Side-chain changes in a minibinder against the ascorbate-specific PTS system EIIA component

The starting design is a 63-residue, three-helix minibinder: MTEEEEKRQKRIIKIIARILAVIFDFPEAYEALRKLGKKFGLDEEEIKEELEKVRELFKEKRR

Its target is the ascorbate-specific PTS system EIIA component: MLSTYLENTIQLKETVSNWEESIRIAAKPLLNHGNINESYIQDMIGNVHEFGSYIVIIPGVAMPHAQNKGGVNANGVSLLKLEEPVVYPEEKAVTVIIVLAATDSDGHLDLIADLSSVLGDEEIKNSLEQATSKDDILSLIRRAE

The two are predicted to dock like this:
Amino acid sequence: MLSTYLENTIQLKETVSNWEESIRIAAKPLLNHGNINESYIQDMIGNVHEFGSYIVIIPGVAMPHAQNKGGVNANGVSLLKLEEPVVYPEEKAVTVIIVLAATDSDGHLDLIADLSSVLGDEEIKNSLEQATSKDDILSLIRRAE
Amino acid sequence: MTEEEEKRQKRIIKIIARILAVIFDFPEAYEALRKLGKKFGLDEEEIKEELEKVRELFKEKRR
């Protein structure tokens, strides 16, 4: 379940320096826990350079992810919520950064589906953009499960 | 299906297509999207149309 992946990987911050740093900060819980290594973070940053603002999957929300080239050890999801937007390429303002790390396990397509269902729900998306605590965010995610 | 549920499903498939297009090459993205479309009861032609839009967006972004 998506909420289980997020229980200990939600961060709230006022600002970050730039979009590259937003990805590094958002990914840090997954790095520290061993879900990913540094090469996966580099791959996600590289995808922003290659694909630009496409990683901003809906207004206000970026979802960094990449192919698992050996840098993902276990499925993981993290969420960084910002008070002040950070600007992604093509002048896209982002306040929510959700890092997705998926192995070759059967569950990776389910994670993609769960995230898409949450972000496809307009009420939940708008509430997520307004959230000010970890408990608020977890409650919104559990409602979409 | 209601008009509201149809709109929601179209938003979901657009999001899925964007995620898959980054992590797969396009033959694999089509297969993954089709598997996920079956989970949500989505039309395969609609899935294909969305991936073609993503392919065109990627051509504009690759520099």

Binder helix 1 lies between a target helix (I112, S116, L119) and target loops (Y54, I57, M63, H65). Helix 2 meets target L109, D110 and A113, while helix 3 covers target F51 and Y54. All structures and outcomes here come from computational predictions of the interface, not from measurements. Each trial modifies the reference, meaning the best design so far.

Trial 1. I23N+K61Y changes helix 1's I23, resting on target H65, and helix 3's K61, which touches target F51 and pairs with E90. The pair leaves predicted binding about unchanged. N23 hydrogen-bonds to target H65, and Y61 to target E90 and K92, perhaps just offsetting the lost salt bridge and nonpolar surface. Neither is kept.

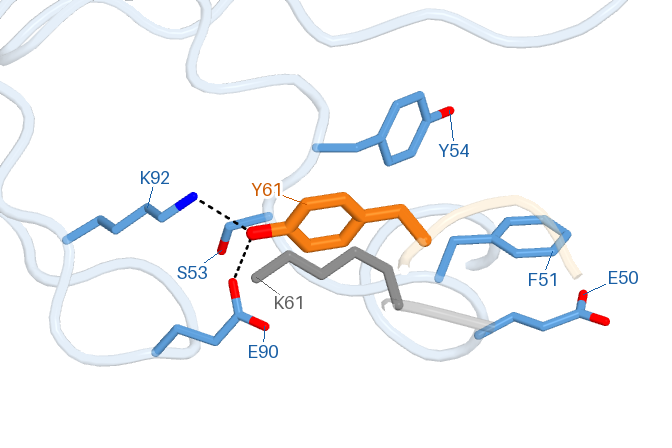
K61Y near target Y54, E90 and K92, with the old side chain gray, the new one orange and target residues blue. Only one of the repeated predictions is pictured each time, with dashes for its possible hydrogen bonds; a bond that most other predictions lack is treated as absent in the text.

Trial 2. In V22I+K61I, both original residues touch target F51, with helix 1's V22 also against target H65 and K61 paired with target E90. Predicted binding strength seems higher than for the reference. I22 reaches target Y54, I55, M63 and H65, while I61 only grazes F51. Fuller packing against the loops may outweigh the lost charge pair. Both changes carry forward.

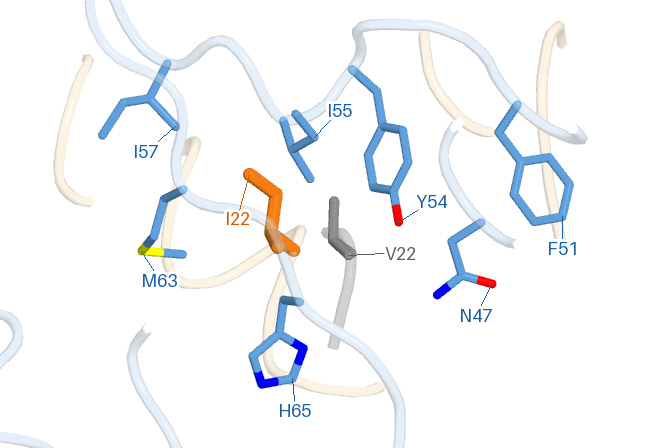
V22I among target Y54, I55, M63 and H65.

Trial 3. F24M+L36A replaces loop residue F24, which brushes target H108 and I112, and helix 2's L36, which covers target L109 and A113. Modelled binding afterward is weaker. M24 finds target S105, but A36 hardly reaches target L109, probably leaving that nonpolar patch underfilled. The reference stays.

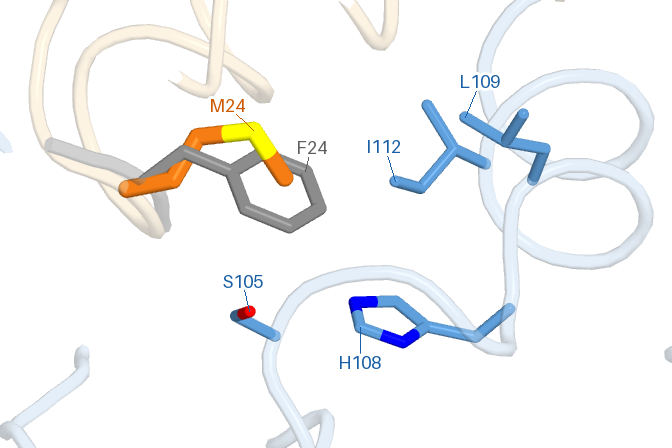
F24M beside target S105, H108 and I112.

Trial 4. Next is I16M+I23M in helix 1, where I16 meets target S116 and I23 meets target M63, H65, H108 and I112. The predicted call is enhanced binding. M16 adds target A113, M23 trades target H108 for L100, and binder L20 gains target I112. Long, flexible methionines plausibly reach surface that branched isoleucines cannot. This becomes the reference.

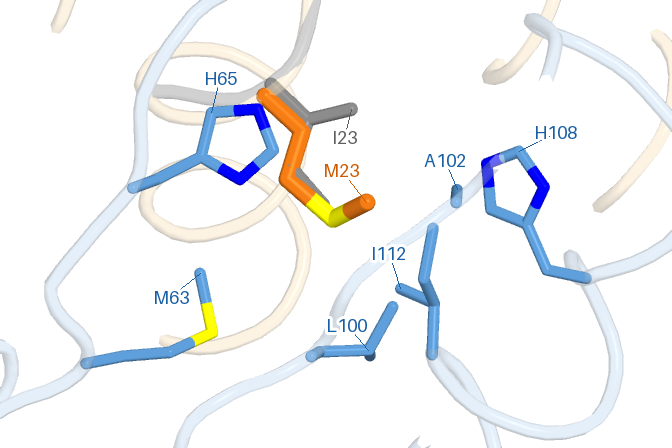
I23M among target M63, H65, L100 and I112.

Trial 5. L36F+F58I alters L36, against target L109, and helix 3's F58, against target Y54. With these changes, the binder is predicted to bind far less avidly. F36 shifts to target A113, I58 has no lasting contact, and binder K35 loses its salt bridge to target D106. Extra bulk on helix 2 or the missing ring on helix 3 could be responsible. Both are dropped.

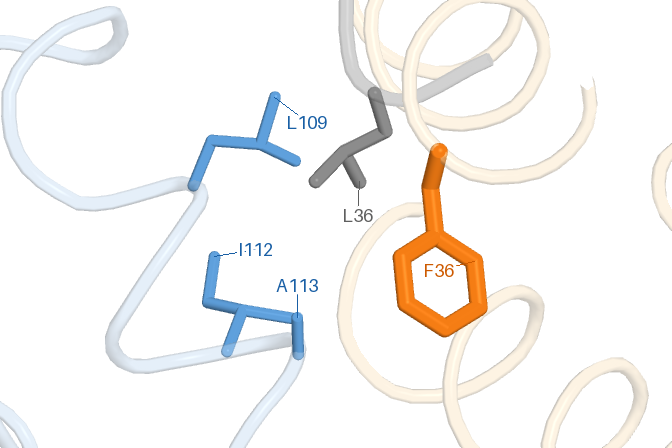
L36F near target L109, I112 and A113.

Trial 6. M23S+L36F replaces M23, nestled among target M63, H65, L100 and I112, and L36, on target L109. This greatly weakens predicted binding. F36 keeps target L109, but S23 only skims its surroundings. Serine likely leaves a hollow, although F36, present in the previous loss too, may share the blame. Neither carries forward.

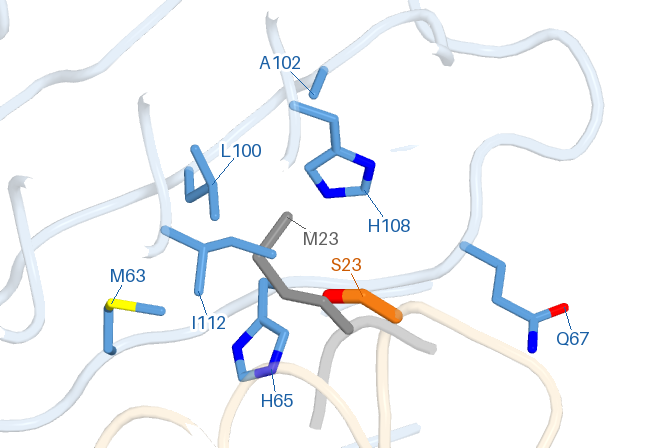
M23S among target M63, H65, L100 and I112.

Trial 7. R11Y+I22L changes helix 1's R11, bonded to target E122 and the G120 backbone, and I22, against target Y54, I55, M63 and H65. Computed binding strength seems lower than for the reference, which stays. L22 keeps those partners and adds a backbone hydrogen bond to target H65, while Y11 merely rests on target G120. Losing arginine's polar interactions is one plausible cost, and leucine's different branching another.

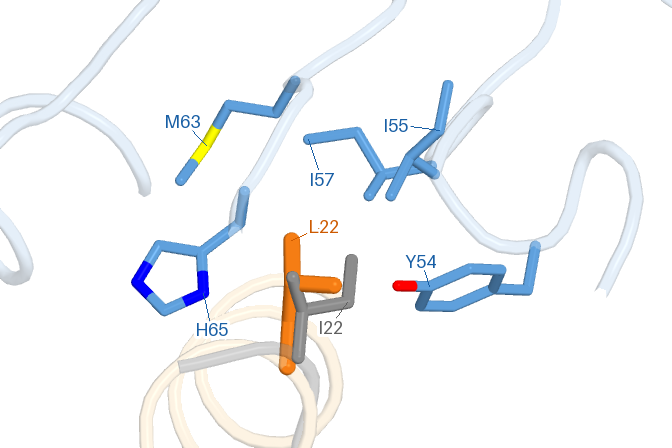
I22L beside target Y54, I55, M63 and H65.

Trial 8. F24Y+F40M replaces F24, now against target H108 and I112, and helix 2's F40, on target A113. Predicted binding afterward is stronger. Y24 hydrogen-bonds to target H108 and leans on L109, M40 retains target A113, and binder L36 gains target I112. Tyrosine may suit this spot by offering both a hydroxyl and a packing ring, though its effect is not isolated. Both join the reference.

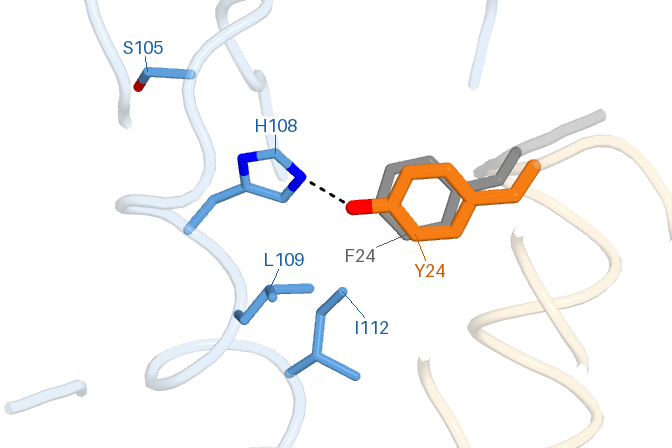
F24Y near target H108, L109 and I112.

Trial 9. Now consider A32Y+L33H, at two helix 2 positions without persistent target contacts. The predicted call is essentially no effect on binding. Y32 reaches target D106 and L109, while H33 stays off the interface. The added contacts do not explain the flat result, and the reference stands.

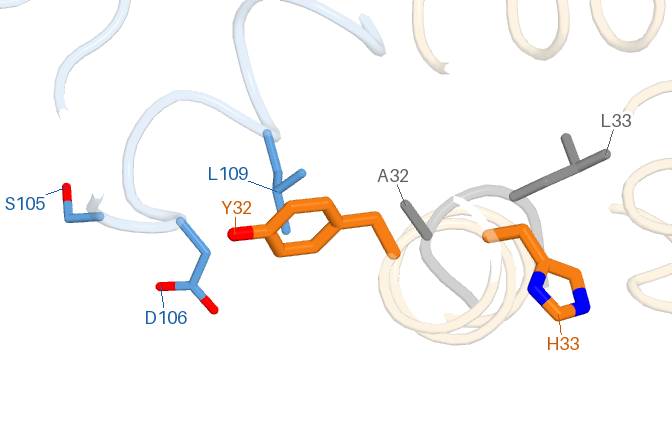
A32Y+L33H with target S105, D106 and L109.

Trial 10. R11A+I61V shortens R11, currently against target G120, and I61, now on target Y54. By prediction, the binder may well bind less avidly. A11 still touches target G120, but V61 leaves target Y54 and only brushes F51. Reduced cover of that tyrosine, or the missing positive charge, may account for it. Neither is kept.

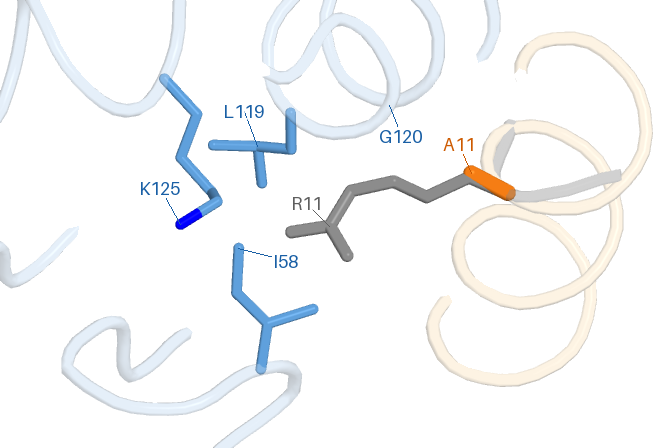
R11A near target L119, G120 and K125.

Trial 11. M16T+M23H replaces M16, on target S116, and M23, on target M63, H65 and I112. The pair weakens modelled binding and is discarded. T16 hydrogen-bonds to target S116, while H23 touches target H65 and L100 but gives up M63 and I112. The new polar bond apparently cannot repay the lost hydrophobic packing.

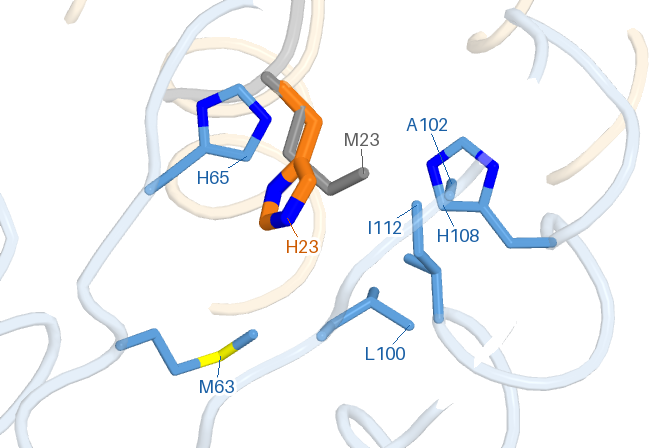
M23H among target M63, H65, L100 and I112.

Trial 12. I19L+Y24W changes helix 1's I19, seated among target I57, M63, I112 and L115, and Y24, which engages target H108 and L109. Predicted binding strength seems far lower than for the reference. L19 keeps the same partners, though binder I22 loses target M63. W24 covers target H108, L109 and I112 without the hydrogen bond. That missing bond or a poorer leucine fit could matter, but the contacts hardly explain so large a drop. The reference stays.

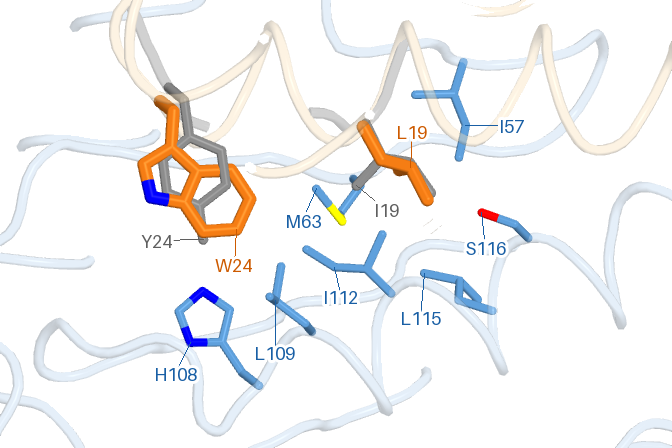
I19L+Y24W with target I57, M63, H108 and I112.

Trial 13. M16D+L36A alters M16, against target S116, and L36, against target L109 and I112. Computed binding afterward is much weaker. D16 hydrogen-bonds to target S116, while A36 loses steady contact. Partly burying a carboxylate is probably costly, and alanine again uncovers the target helix. Both are dropped.

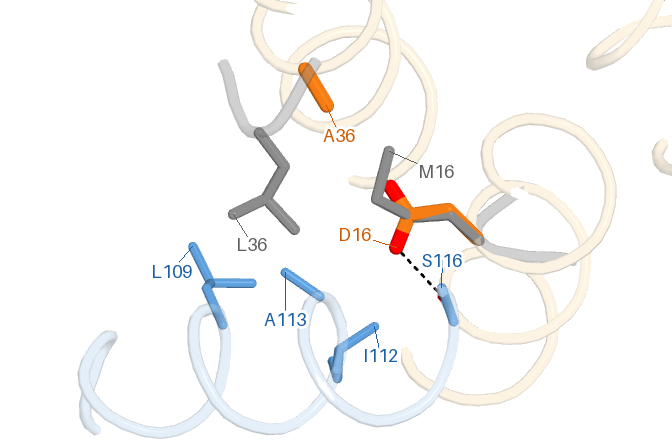
M16D+L36A along target L109, I112, A113 and S116.

Trial 14. Next comes R18G+K35M. Helix 1's R18 hydrogen-bonds to the target Y54 backbone and lies on I57, whereas helix 2's K35 only grazes target D106 and L109. The predicted call is reduced binding. G18 makes no stable contact and M35 remains peripheral. Glycine removes a link to the target loop and may also loosen the helix. The reference holds.

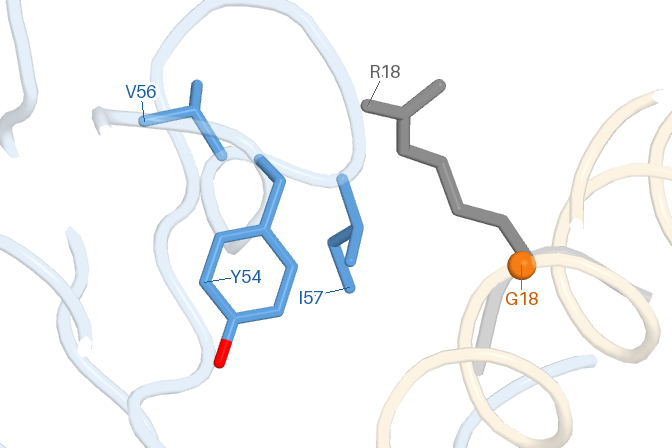
R18G beside target Y54, V56 and I57.

Trial 15. I12S+K39E replaces helix 1's I12, on target S116, S117 and G120, and helix 2's K39, salt-bridged to target D110. With this pair, the binder is expected to bind less avidly. S12 hydrogen-bonds to the target S116 backbone, and E39 puts a negative charge beside target D110. Repulsion and lost packing are both likely costs. Neither change is retained.

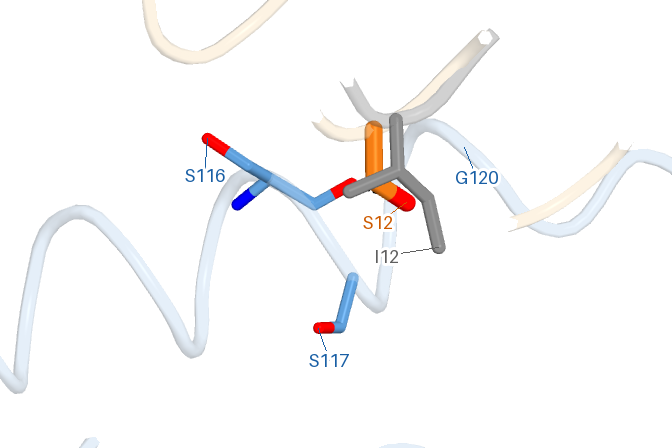
I12S beside target S116, S117 and G120.

Trial 16. I19E+K39R changes I19, among target I57, M63, I112 and L115, and K39, paired with target D110. This sharply weakens predicted binding, so the reference stays. R39 preserves the salt bridge, but E19 loses target I57 and L115, and binder I22 and M23 both lose target M63. A charge in this hydrophobic cluster is the likelier cause.

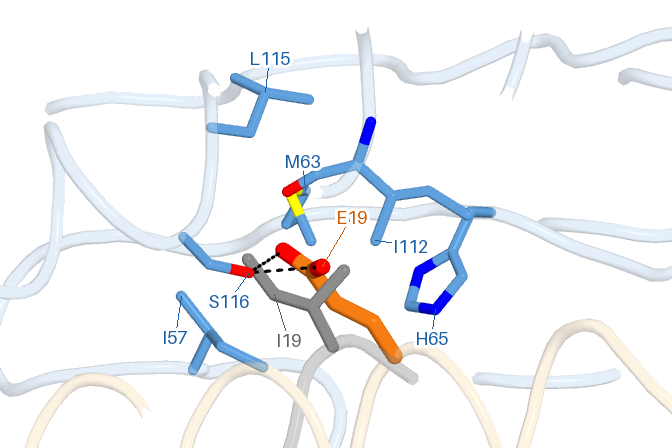
I19E among target I57, M63, I112 and L115.

Trial 17. Y24E+M40F replaces Y24, which bonds to target H108 and touches L109, and M40, on target A113. Modelled binding strength seems far below that of the reference. E24 keeps the hydrogen bond but loses target L109, while F40 touches target D110 and A113. Since earlier references carry F40, I suspect glutamate, which supplies the bond without a ring. Neither is kept.

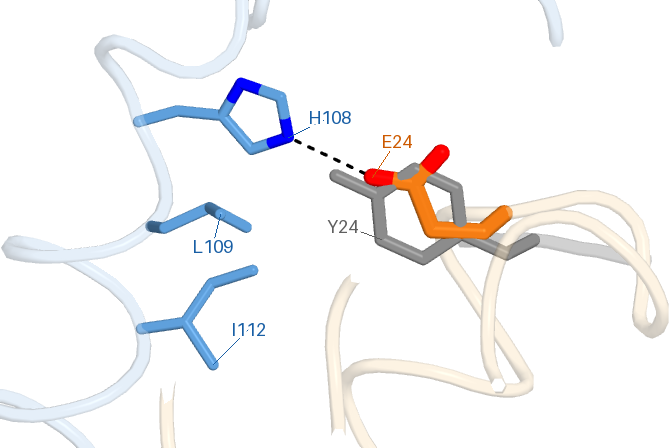
Y24E near target H108, L109 and I112.

The best design comes from trial 8 and carries I16M+V22I+I23M+F24Y+F40M+K61I. Its interface is confidently modelled, and its predicted binding is far better than the starting design's.

Final sequence: MTEEEEKRQKRIIKIMARILAIMYDFPEAYEALRKLGKKMGLDEEEIKEELEKVRELFKEIRR

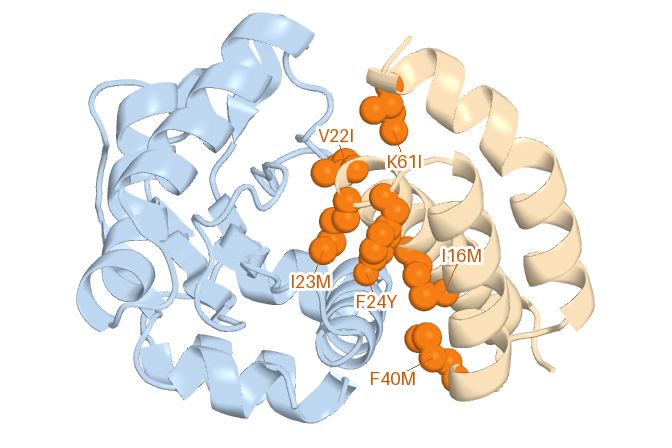
The final complex, with the target pale blue, the binder pale orange and side chains that differ from the start as orange spheres.

Because the changes come in pairs, single-position preferences remain inferences. The predictions favor a hydrophobic face on binder helix 1: I12, I15 and M16 along target S116, I19 between target M63 and I112, I22 against the loops, and a long, flexible M23 near target H65. On binder helix 2, they favor nonaromatic L36 and M40 over target L109, I112 and A113.

Around that core, they favor binder R18 bonding to the target loop backbone, Y24 offering a ring and hydroxyl to target L109 and H108, a positive residue at 39 facing target D110, R11 near target G120, and I61 on target Y54. They disfavor acidic residues at binder positions 16, 19, 24 and 39, polar replacements at 23, and alanine or phenylalanine at 36, and they give no reward for trading hydrophobic packing for an extra hydrogen bond.